Designing a nanobody against a HIT family protein

The target was a protein from Flavobacteriales belonging to the HIT (histidine triad) family, possibly a single domain of a longer chain.

Target sequence: MTSIFSKIVKNELNCFKIHEDKNHLAFLDIRPNTKGHTLCIPKKENDYIFDLSEKEFLDLMKFARIVAVGLKKVIDCSRIAISVVGLEINHTHIHLIPINSMDDLNFNYNVSFSEEEMKNIAEKIKDSISY

The site lay mostly on loops, including Leu13 to Phe16, Asp29 to Asn33, Glu88 and Ile89, and Phe107 to Ser114. Helices added Ile4, Phe5, Ile8, Glu115 and Met118.

The binder was a 125-residue nanobody, with three binding loops called CDR1, CDR2 and CDR3. Both chains are numbered sequentially, without an antibody numbering scheme.

Starting nanobody: QVQLQESGGGLVQPGGSLRLSCAASGFQVWMYIMGWFRQAPGKEREFVAASDVYGGRTNYADSVKGRFTISTDNAKNTVYLQMNSLNSGDTAVYYCAANQLKIKDTSKPEEYDYWGQGTQVTVSS

In silico complex, binder last:
Amino acid sequence: MTSIFSKIVKNELNCFKIHEDKNHLAFLDIRPNTKGHTLCIPKKENDYIFDLSEKEFLDLMKFARIVAVGLKKVIDCSRIAISVVGLEINHTHIHLIPINSMDDLNFNYNVSFSEEEMKNIAEKIKDSISY
Amino acid sequence: QVQLQESGGGLVQPGGSLRLSCAASGFQVWMYIMGWFRQAPGKEREFVAASDVYGGRTNYADSVKGRFTISTDNAKNTVYLQMNSLNSGDTAVYYCAANQLKIKDTSKPEEYDYWGQGTQVTVSS
Repeated sequence: MTSIFSKIVKNELNCFKIHEDKNHLAFLDIRPNTKGHTLCIPKKENDYIFDLSEKEFLDLMKFARIVAVGLKKVIDCSRIAISVVGLEINHTHIHLIPINSMDDLNFNYNVSFSEEEMKNIAEKIKDSISY
Repeated sequence: QVQLQESGGGLVQPGGSLRLSCAASGFQVWMYIMGWFRQAPGKEREFVAASDVYGGRTNYADSVKGRFTISTDNAKNTVYLQMNSLNSGDTAVYYCAANQLKIKDTSKPEEYDYWGQGTQVTVSS
């Protein structure tokens, strides 16, 4: 019943954390489309993003914007794409994807990084937001 | 260093049960697609089961559906294969496998980058 993202919020599973506030968490996607692909989630478990109240939705989007600005400073890319899908994981999450072409939005594949590389990427992005 | 170590194999009577374990190190099992394969003497390695915890999916070979269950214990970083209602056709060396990338066909052994050494399961009448 508990989503995998709720387990991450509860520290039952480790993640590559980027940013956090009272109600939200951002961390690297472990199957990223591109380097720096980040997920922003509400800590409250909710499946469908449009079941959030207006305030909850806007607060999540504000949180995601803060993360995206920091992400763009660190990752060499043309822009940060924003997407919400939610068919595979039943916990609302916003994708922030550094892209250079439309092919970077293909969710059928991913690139991989070692655990050490992922830690380093997450720390660089985290530091960019803490300014 | 990714390493996989199977255990729990042995001799069992038809109709019996065994639980195989695959202890992983160097990565967290919930982040990877984890699979079980088996190889009987003189046969090719065949798919048994796969688990994608992150993607929320499991898949089983038709020959084991309803009898075998794949599961994970993230605290122990271990994947299990619970095997019930065993028959002589289940006699094989069982291998644990892992891959970090999305796999379109989890039943294909060439899609997995990491393999354990195997554990023997023998079902004898």

Every structure and effect described here came from computer prediction, not from measurement. In each round, a script made one or more swaps in the current lead, the best binder so far, and the variant was compared with that lead.

1. After Asp113→Gln in CDR3, the binder was predicted to hold the target about as tightly as the starting design. Neither side chain made a steady contact, which probably explains why removing the charge mattered so little. Binder Trp30 lost its contact with target Ile8 at no evident cost. The starting design remained the current lead.

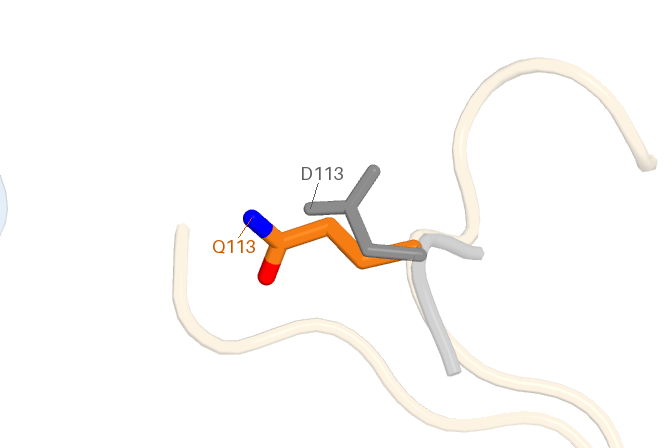
Asp113→Gln, with no target residue near enough to draw; close-ups show the old side chain in gray, the new in orange and target residues in blue. These views use one predicted model apiece and draw its polar contacts as dashes; the text follows the consensus of the predictions, so the two can differ.

2. Variant Gly55→Leu behaved in the prediction as an improved binder. The CDR2 glycine had only grazed target Arg31 and Glu88, whereas leucine rested against Glu88 and Ile89. Neighbouring binder Tyr54 also gained contact with target Phe5. A greasy side chain where there had been none plausibly buried more nonpolar surface. This variant became the current lead.

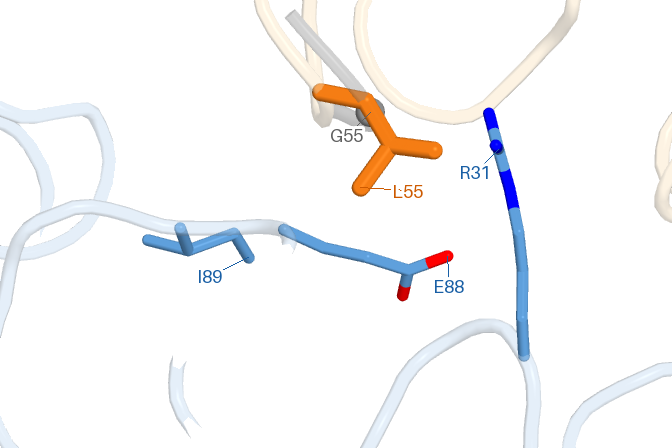
Gly55→Leu, with target Arg31, Glu88 and Ile89.

3. Given Met31→Ala/Ile33→Leu in CDR1, the binder was expected to bind worse. Alanine kept methionine's contact with target Ile30 and its backbone hydrogen bond to Arg31, but no longer reached Phe16. Position 33 only brushed target Arg31 in either form. Binder Gln28 lost a hydrogen bond to target Glu115, while binder Gln100 gained one to the backbone of target Ile30. Uncovering Phe16 may have hurt, but the swaps could not be separated, and neither was kept.

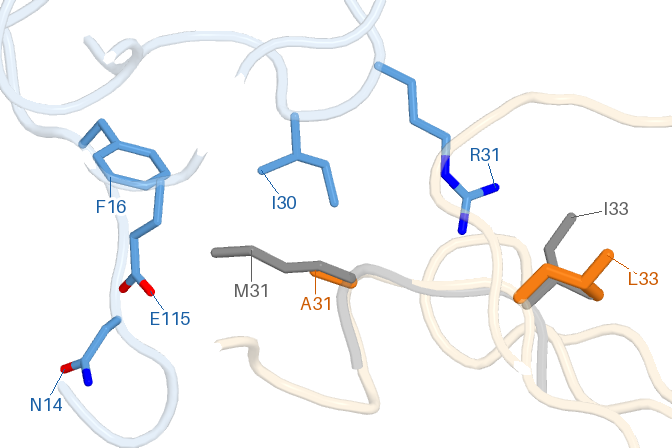
Met31→Ala/Ile33→Leu, with target Asn14, Phe16, Ile30, Arg31 and Glu115.

4. When Met31→Ile was introduced into the current lead, predicted binding held steady. Like methionine, isoleucine lay against target Phe16 and Ile30, suggesting that either hydrophobic side chain could serve. Backbone-mediated hydrogen bonds to target Arg31 and Phe107 dropped out, binder Trp30 left target Ile4, and binder Gln28 switched from target Glu115 to the backbone of Asn14. These shifts had little net effect, and the lead was unchanged.

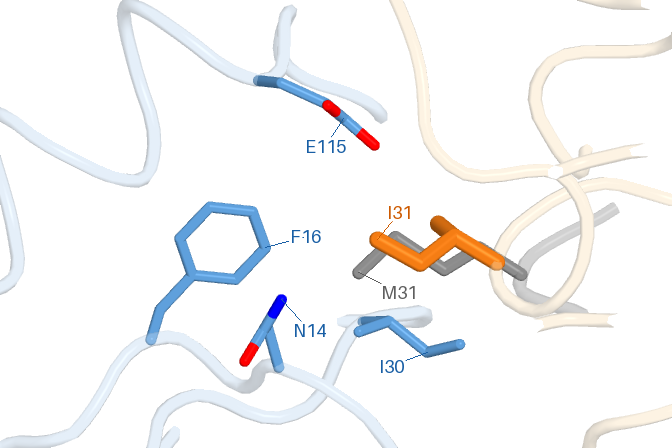
Met31→Ile, with target Asn14, Phe16, Ile30 and Glu115.

5. With Leu101→Phe in CDR3, computed binding was essentially untouched. Leucine had skimmed target Asn110, Val111 and Ser112; the larger ring settled against them, and binder Tyr54 picked up target Ile4. Extra contact brought no clear benefit, perhaps because this largely polar stretch offered little reward for hydrophobic bulk. The swap was not adopted.

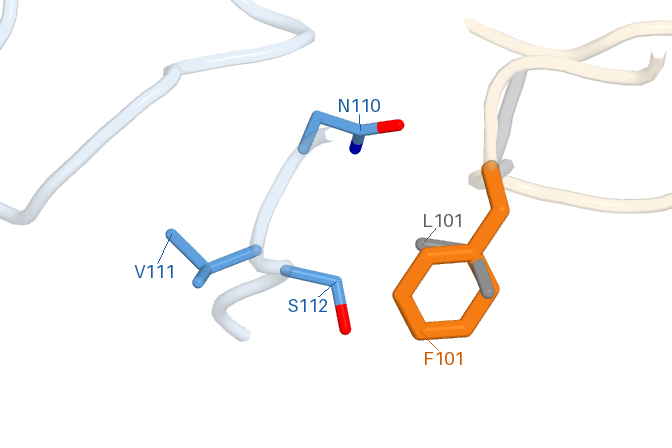
Leu101→Phe, with target Asn110, Val111 and Ser112.

6. Applying Trp30→Met/Tyr54→Gln sent predicted binding sharply down, and no reliable complex could be modelled. In the lead, the CDR1 tryptophan covered target Ile4, Ile8, Leu13 and Ile30, while the CDR2 tyrosine met Phe5, Ile30, Arg31 and Ile89. Flexible side chains probably could not replace broad rings on this mostly hydrophobic surface, though each swap's share was unknown. Both were discarded.

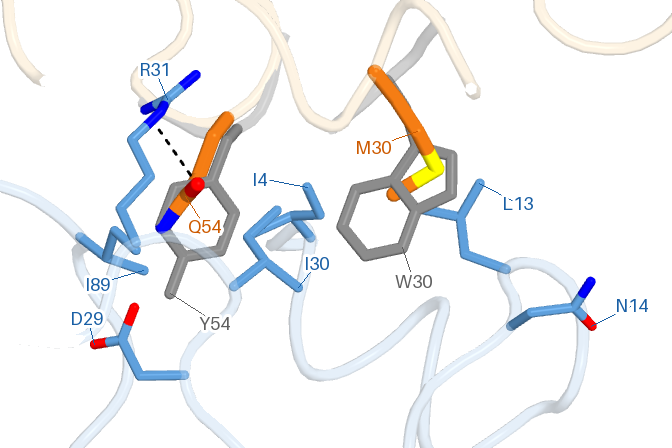
Trp30→Met/Tyr54→Gln, with target Ile4, Leu13, Asn14, Asp29, Ile30, Arg31 and Ile89.

7. After Met31→Ile/Val53→Glu/Leu101→Asn, the modelled binder held on more tightly than the current lead. Isoleucine preserved methionine's contacts. Glu53 in CDR2, like valine, only grazed target Ile4, and came near Lys7 without forming a salt bridge. Asn101 turned a glancing contact into packing and a hydrogen bond with target Asn110. Elsewhere, binder Gln28 bonded to the backbone of target Asn14, and binder Tyr54 and Lys102 gained contact with target Ile4 and Asn110, respectively. Met31→Ile alone had been neutral, so a polar partner for Asn110 was an attractive explanation, but it was not isolated. All three swaps were carried forward.

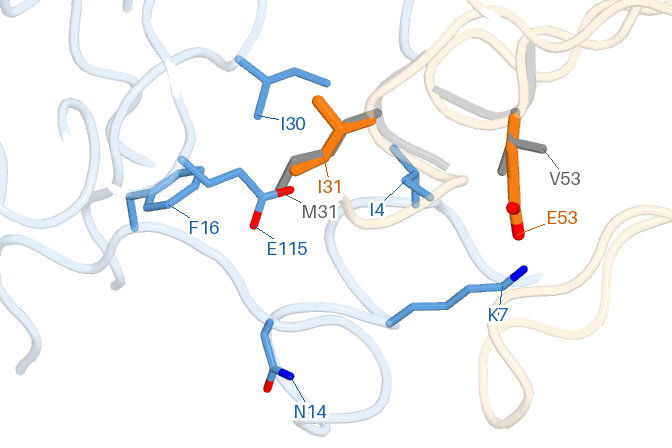
The Met31→Ile/Val53→Glu swaps, with target Ile4, Lys7, Asn14, Phe16, Ile30 and Glu115.

8. Variant Asp52→Trp came out as a severely compromised binder in the prediction, with no trustworthy bound arrangement. The CDR2 aspartate had formed a salt bridge with target Arg31. Tryptophan removed the negative charge and added considerable bulk, and either change could have disrupted the fit around the arginine. Asp52 stayed.

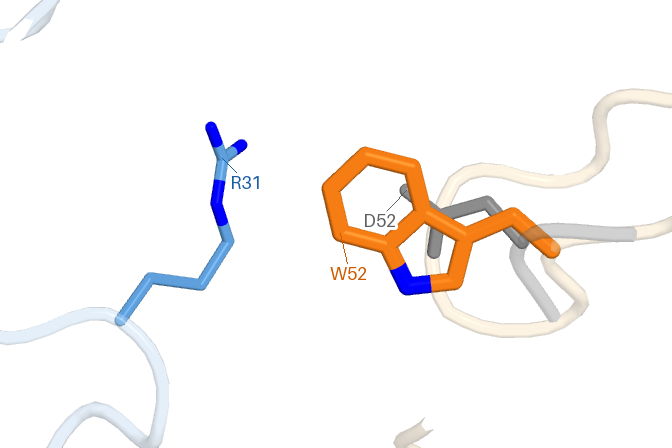
Asp52→Trp, with target Arg31.

9. Given Asn99→Ser/Gln100→Thr in CDR3, the binder was expected to bind better. Position 99 made no steady contact before or after. Glutamine had hydrogen-bonded to the backbone of target Phe113, whereas the shorter threonine bonded to Ser112. Over in CDR1, Phe27 settled onto target Phe16, Ser114 and Glu115, while binder Ile31 left Phe16 and binder Gln28 lost a backbone bond to Glu115. The gain may therefore have come partly from repositioning an unedited residue. The pair entered the current lead together.

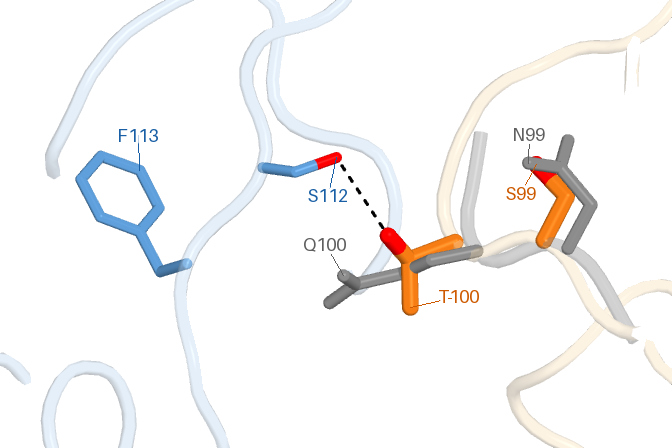
Asn99→Ser/Gln100→Thr, with target Ser112 and Phe113.

10. When Ile31→Met/Leu55→Lys/Thr100→Asn was introduced, predicted binding declined. Methionine regained target Phe16, and lysine kept leucine's packing while adding a salt bridge to Glu88. Binder Tyr54 and Lys102 also gained hydrogen bonds, to target Asp29 and the Tyr109 backbone. However, Asn100 lost threonine's bond to target Ser112, and binder Phe27 lifted off Phe16, Ser114 and Glu115. Those losses apparently outweighed the new polar contacts, and the lead stood.

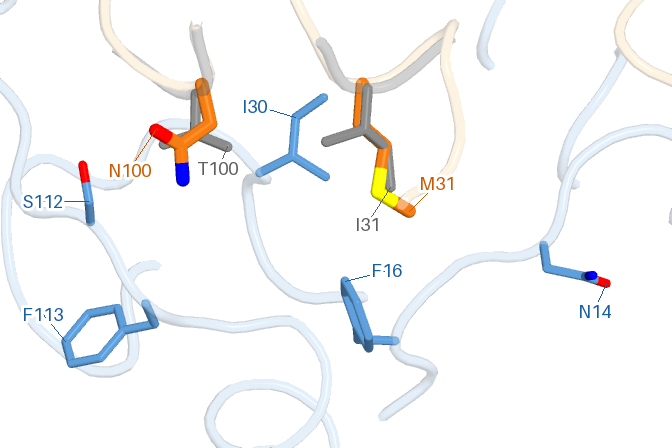
The Ile31→Met/Thr100→Asn swaps, with target Asn14, Phe16, Ile30, Ser112 and Phe113.

11. With Phe27→Leu/Thr100→Asp/Lys102→Met, computed binding was compromised. Phenylalanine had spanned target Phe16, Ser114, Glu115 and Met118, but leucine merely brushed Glu115. Asp100 bonded to target Ser112 through backbone. Met102 still touched target Asn110, yet lacked lysine's contact with Arg31 and its hydrogen bonds to Phe107 and Asn110. New bonds from binder Gln28 to target Glu115 evidently did not compensate. No single swap could be blamed, and none was kept.

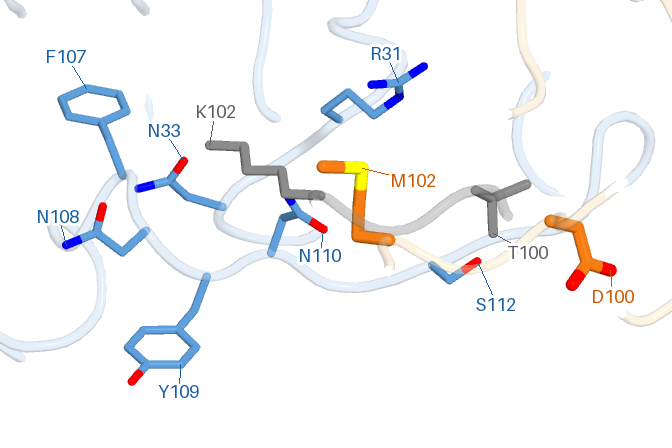
The Thr100→Asp/Lys102→Met swaps, with target Arg31, Asn33, Phe107, Asn108, Tyr109, Asn110 and Ser112.

12. Applying Ile31→Met/Ile33→Leu/Asn101→Leu drove predicted binding far down. Methionine again reached target Phe16, while binder Phe27 lost Phe16, Ser114 and Glu115. Leu33 only skimmed target Arg31, against which isoleucine had rested. Leu101 touched target Asn110 but could not reproduce asparagine's hydrogen bonds to Asn110 and Ser112, although binder Thr100 gained a backbone bond to Asn110. The fit seemed to loosen in several places at once, and the variant was set aside.

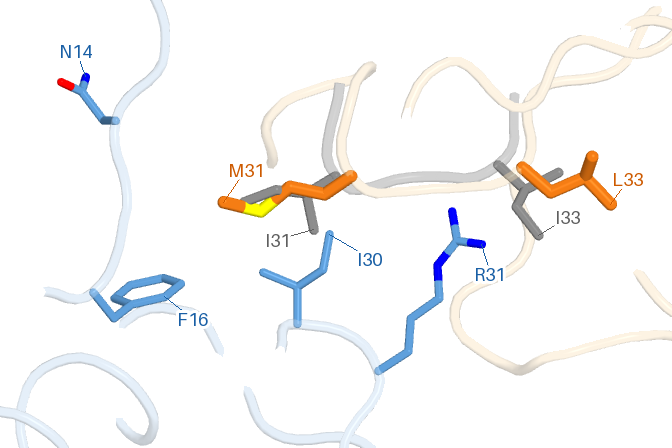
The Ile31→Met/Ile33→Leu swaps, with target Asn14, Phe16, Ile30 and Arg31.

13. After Ile31→Met/Asn101→Leu, the binder was predicted to hold on more loosely than the current lead, which was retained. Position 101 again lost its hydrogen bonds, and binder Phe27 again withdrew as Met31 took up target Phe16, hinting that the two competed for it in this background. Bonds gained to target Glu115 and Asp29 did not restore the fit. The drop was smaller than in round 12, which differed only by Ile33→Leu, so that swap appeared to carry its own cost.

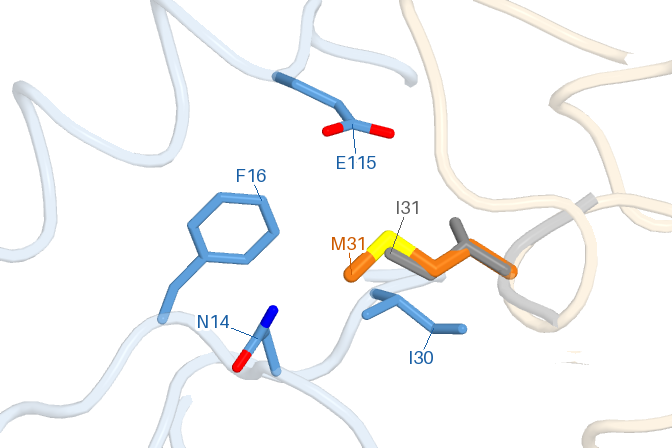
The Ile31→Met swap, with target Asn14, Phe16, Ile30 and Glu115.

14. Variant Phe27→His was computed to be a much poorer binder, and no dependable complex emerged. Histidine is also a flat ring, but smaller and more polar. It was probably a poor substitute beside target Phe16 and Met118, although there were no new contacts to confirm this. Phe27 was retained.

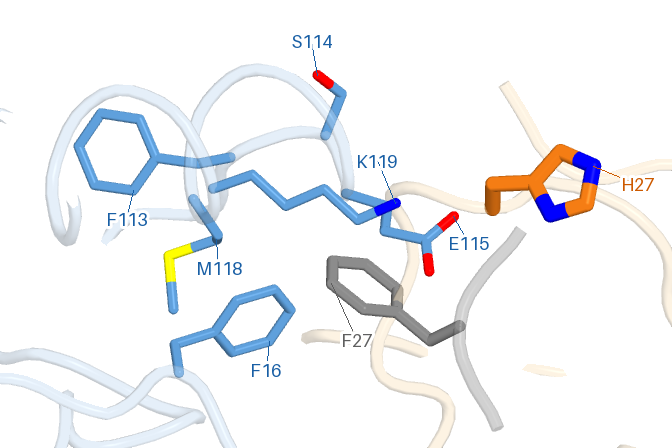
Phe27→His laid onto the earlier design's pose, with target Phe16, Phe113, Ser114, Glu115, Met118 and Lys119.

15. Given Gly26→Asn in CDR1, the binder was expected to bind far worse, again without a credible docked structure. Glycine had only grazed target Glu115, so lost contacts did not explain the result. A side chain here might have crowded the target or altered the loop carrying binder Phe27. The swap was dropped.

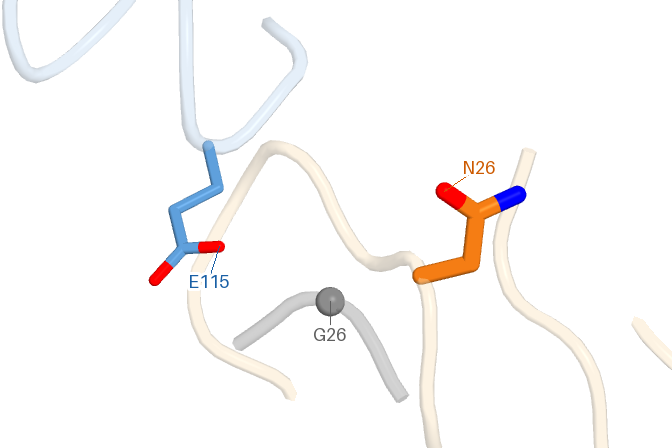
Gly26→Asn laid onto the earlier design's pose, with target Glu115.

16. When Ile33→Tyr/Tyr54→Phe/Leu55→Gln was introduced, predicted binding fell steeply. Tyr33 kept contact with target Arg31 and added a hydrogen bond, while Phe54 retained all of tyrosine's packing. Gln55 hydrogen-bonded to target Glu88 but gave up Ile89. That lost hydrophobic contact may have contributed, but the contacts hardly accounted for so large a fall. The lead did not change.

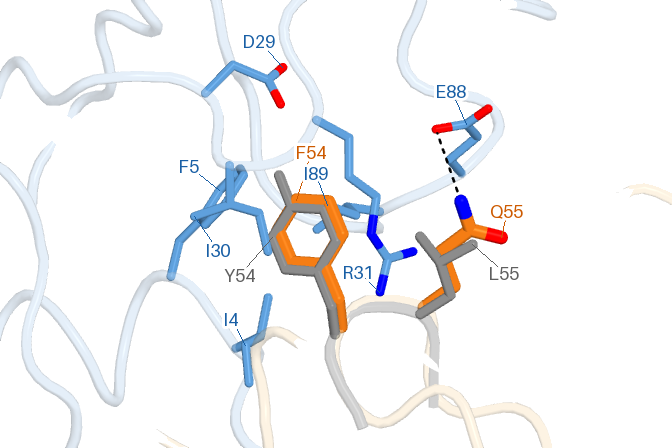
The Tyr54→Phe/Leu55→Gln swaps, with target Ile4, Phe5, Asp29, Ile30, Arg31, Glu88 and Ile89.

17. With Tyr54→Val, modelled binding was weakened. Tyrosine had stretched across target Ile4, Phe5, Ile30, Arg31 and Ile89, whereas valine reached only Arg31. Binder Leu55 also lost target Ile89. Being hydrophobic was apparently not enough here; the side chain also needed the reach to cover the patch. Tyr54 stayed.

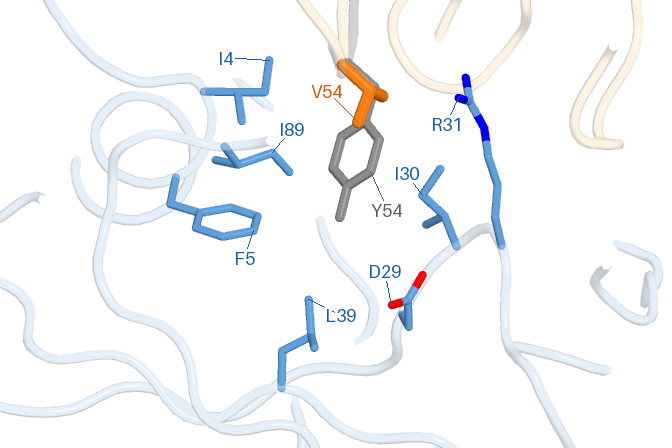
Tyr54→Val, with target Ile4, Phe5, Asp29, Ile30, Arg31, Leu39 and Ile89.

The best design overall was the lead from round 9, carrying Met31→Ile/Val53→Glu/Gly55→Leu/Asn99→Ser/Gln100→Thr/Leu101→Asn. It was predicted to bind far better than the starting nanobody, with a confidently modelled interface.

Final nanobody: QVQLQESGGGLVQPGGSLRLSCAASGFQVWIYIMGWFRQAPGKEREFVAASDEYLGRTNYADSVKGRFTISTDNAKNTVYLQMNSLNSGDTAVYYCAASTNKIKDTSKPEEYDYWGQGTQVTVSS

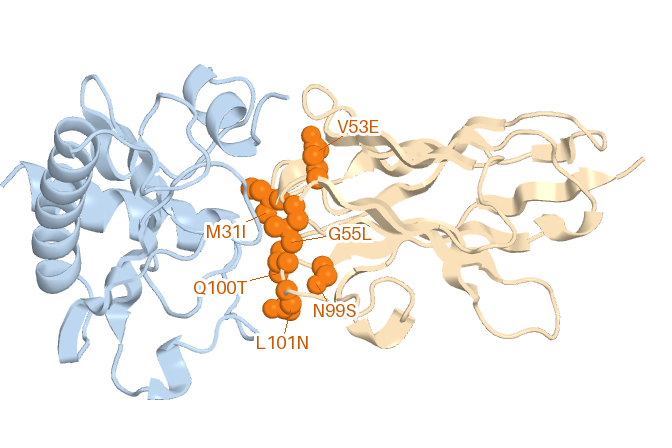
The whole final complex, with the target in pale blue, the binder in pale orange and side chains that differ from the start as orange spheres.

Taken together, the predictions favored broad nonpolar cover for the target's hydrophobic patches. Binder Phe27 lay on target Phe16 and Met118, binder Trp30 on target Ile4, Ile8, Leu13 and Ile30, and binder Tyr54 and Leu55 on the surface around target Phe5 and Ile89. Around target Arg31, they favored a small acidic side chain at binder position 52, with isoleucines at 31 and 33. Along the target loop from Phe107 to Ser112, they favored hydrogen-bonding partners: binder Thr100, Asn101 and Lys102, though these preferences rested on combined swaps.

The predictions argued against smaller or more polar replacements for the aromatic residues, tryptophan at binder position 52, leucine at 33, and asparagine in place of Gly26. They also argued against changes that pulled binder Phe27 off the target, even when new hydrogen bonds or a salt bridge appeared elsewhere.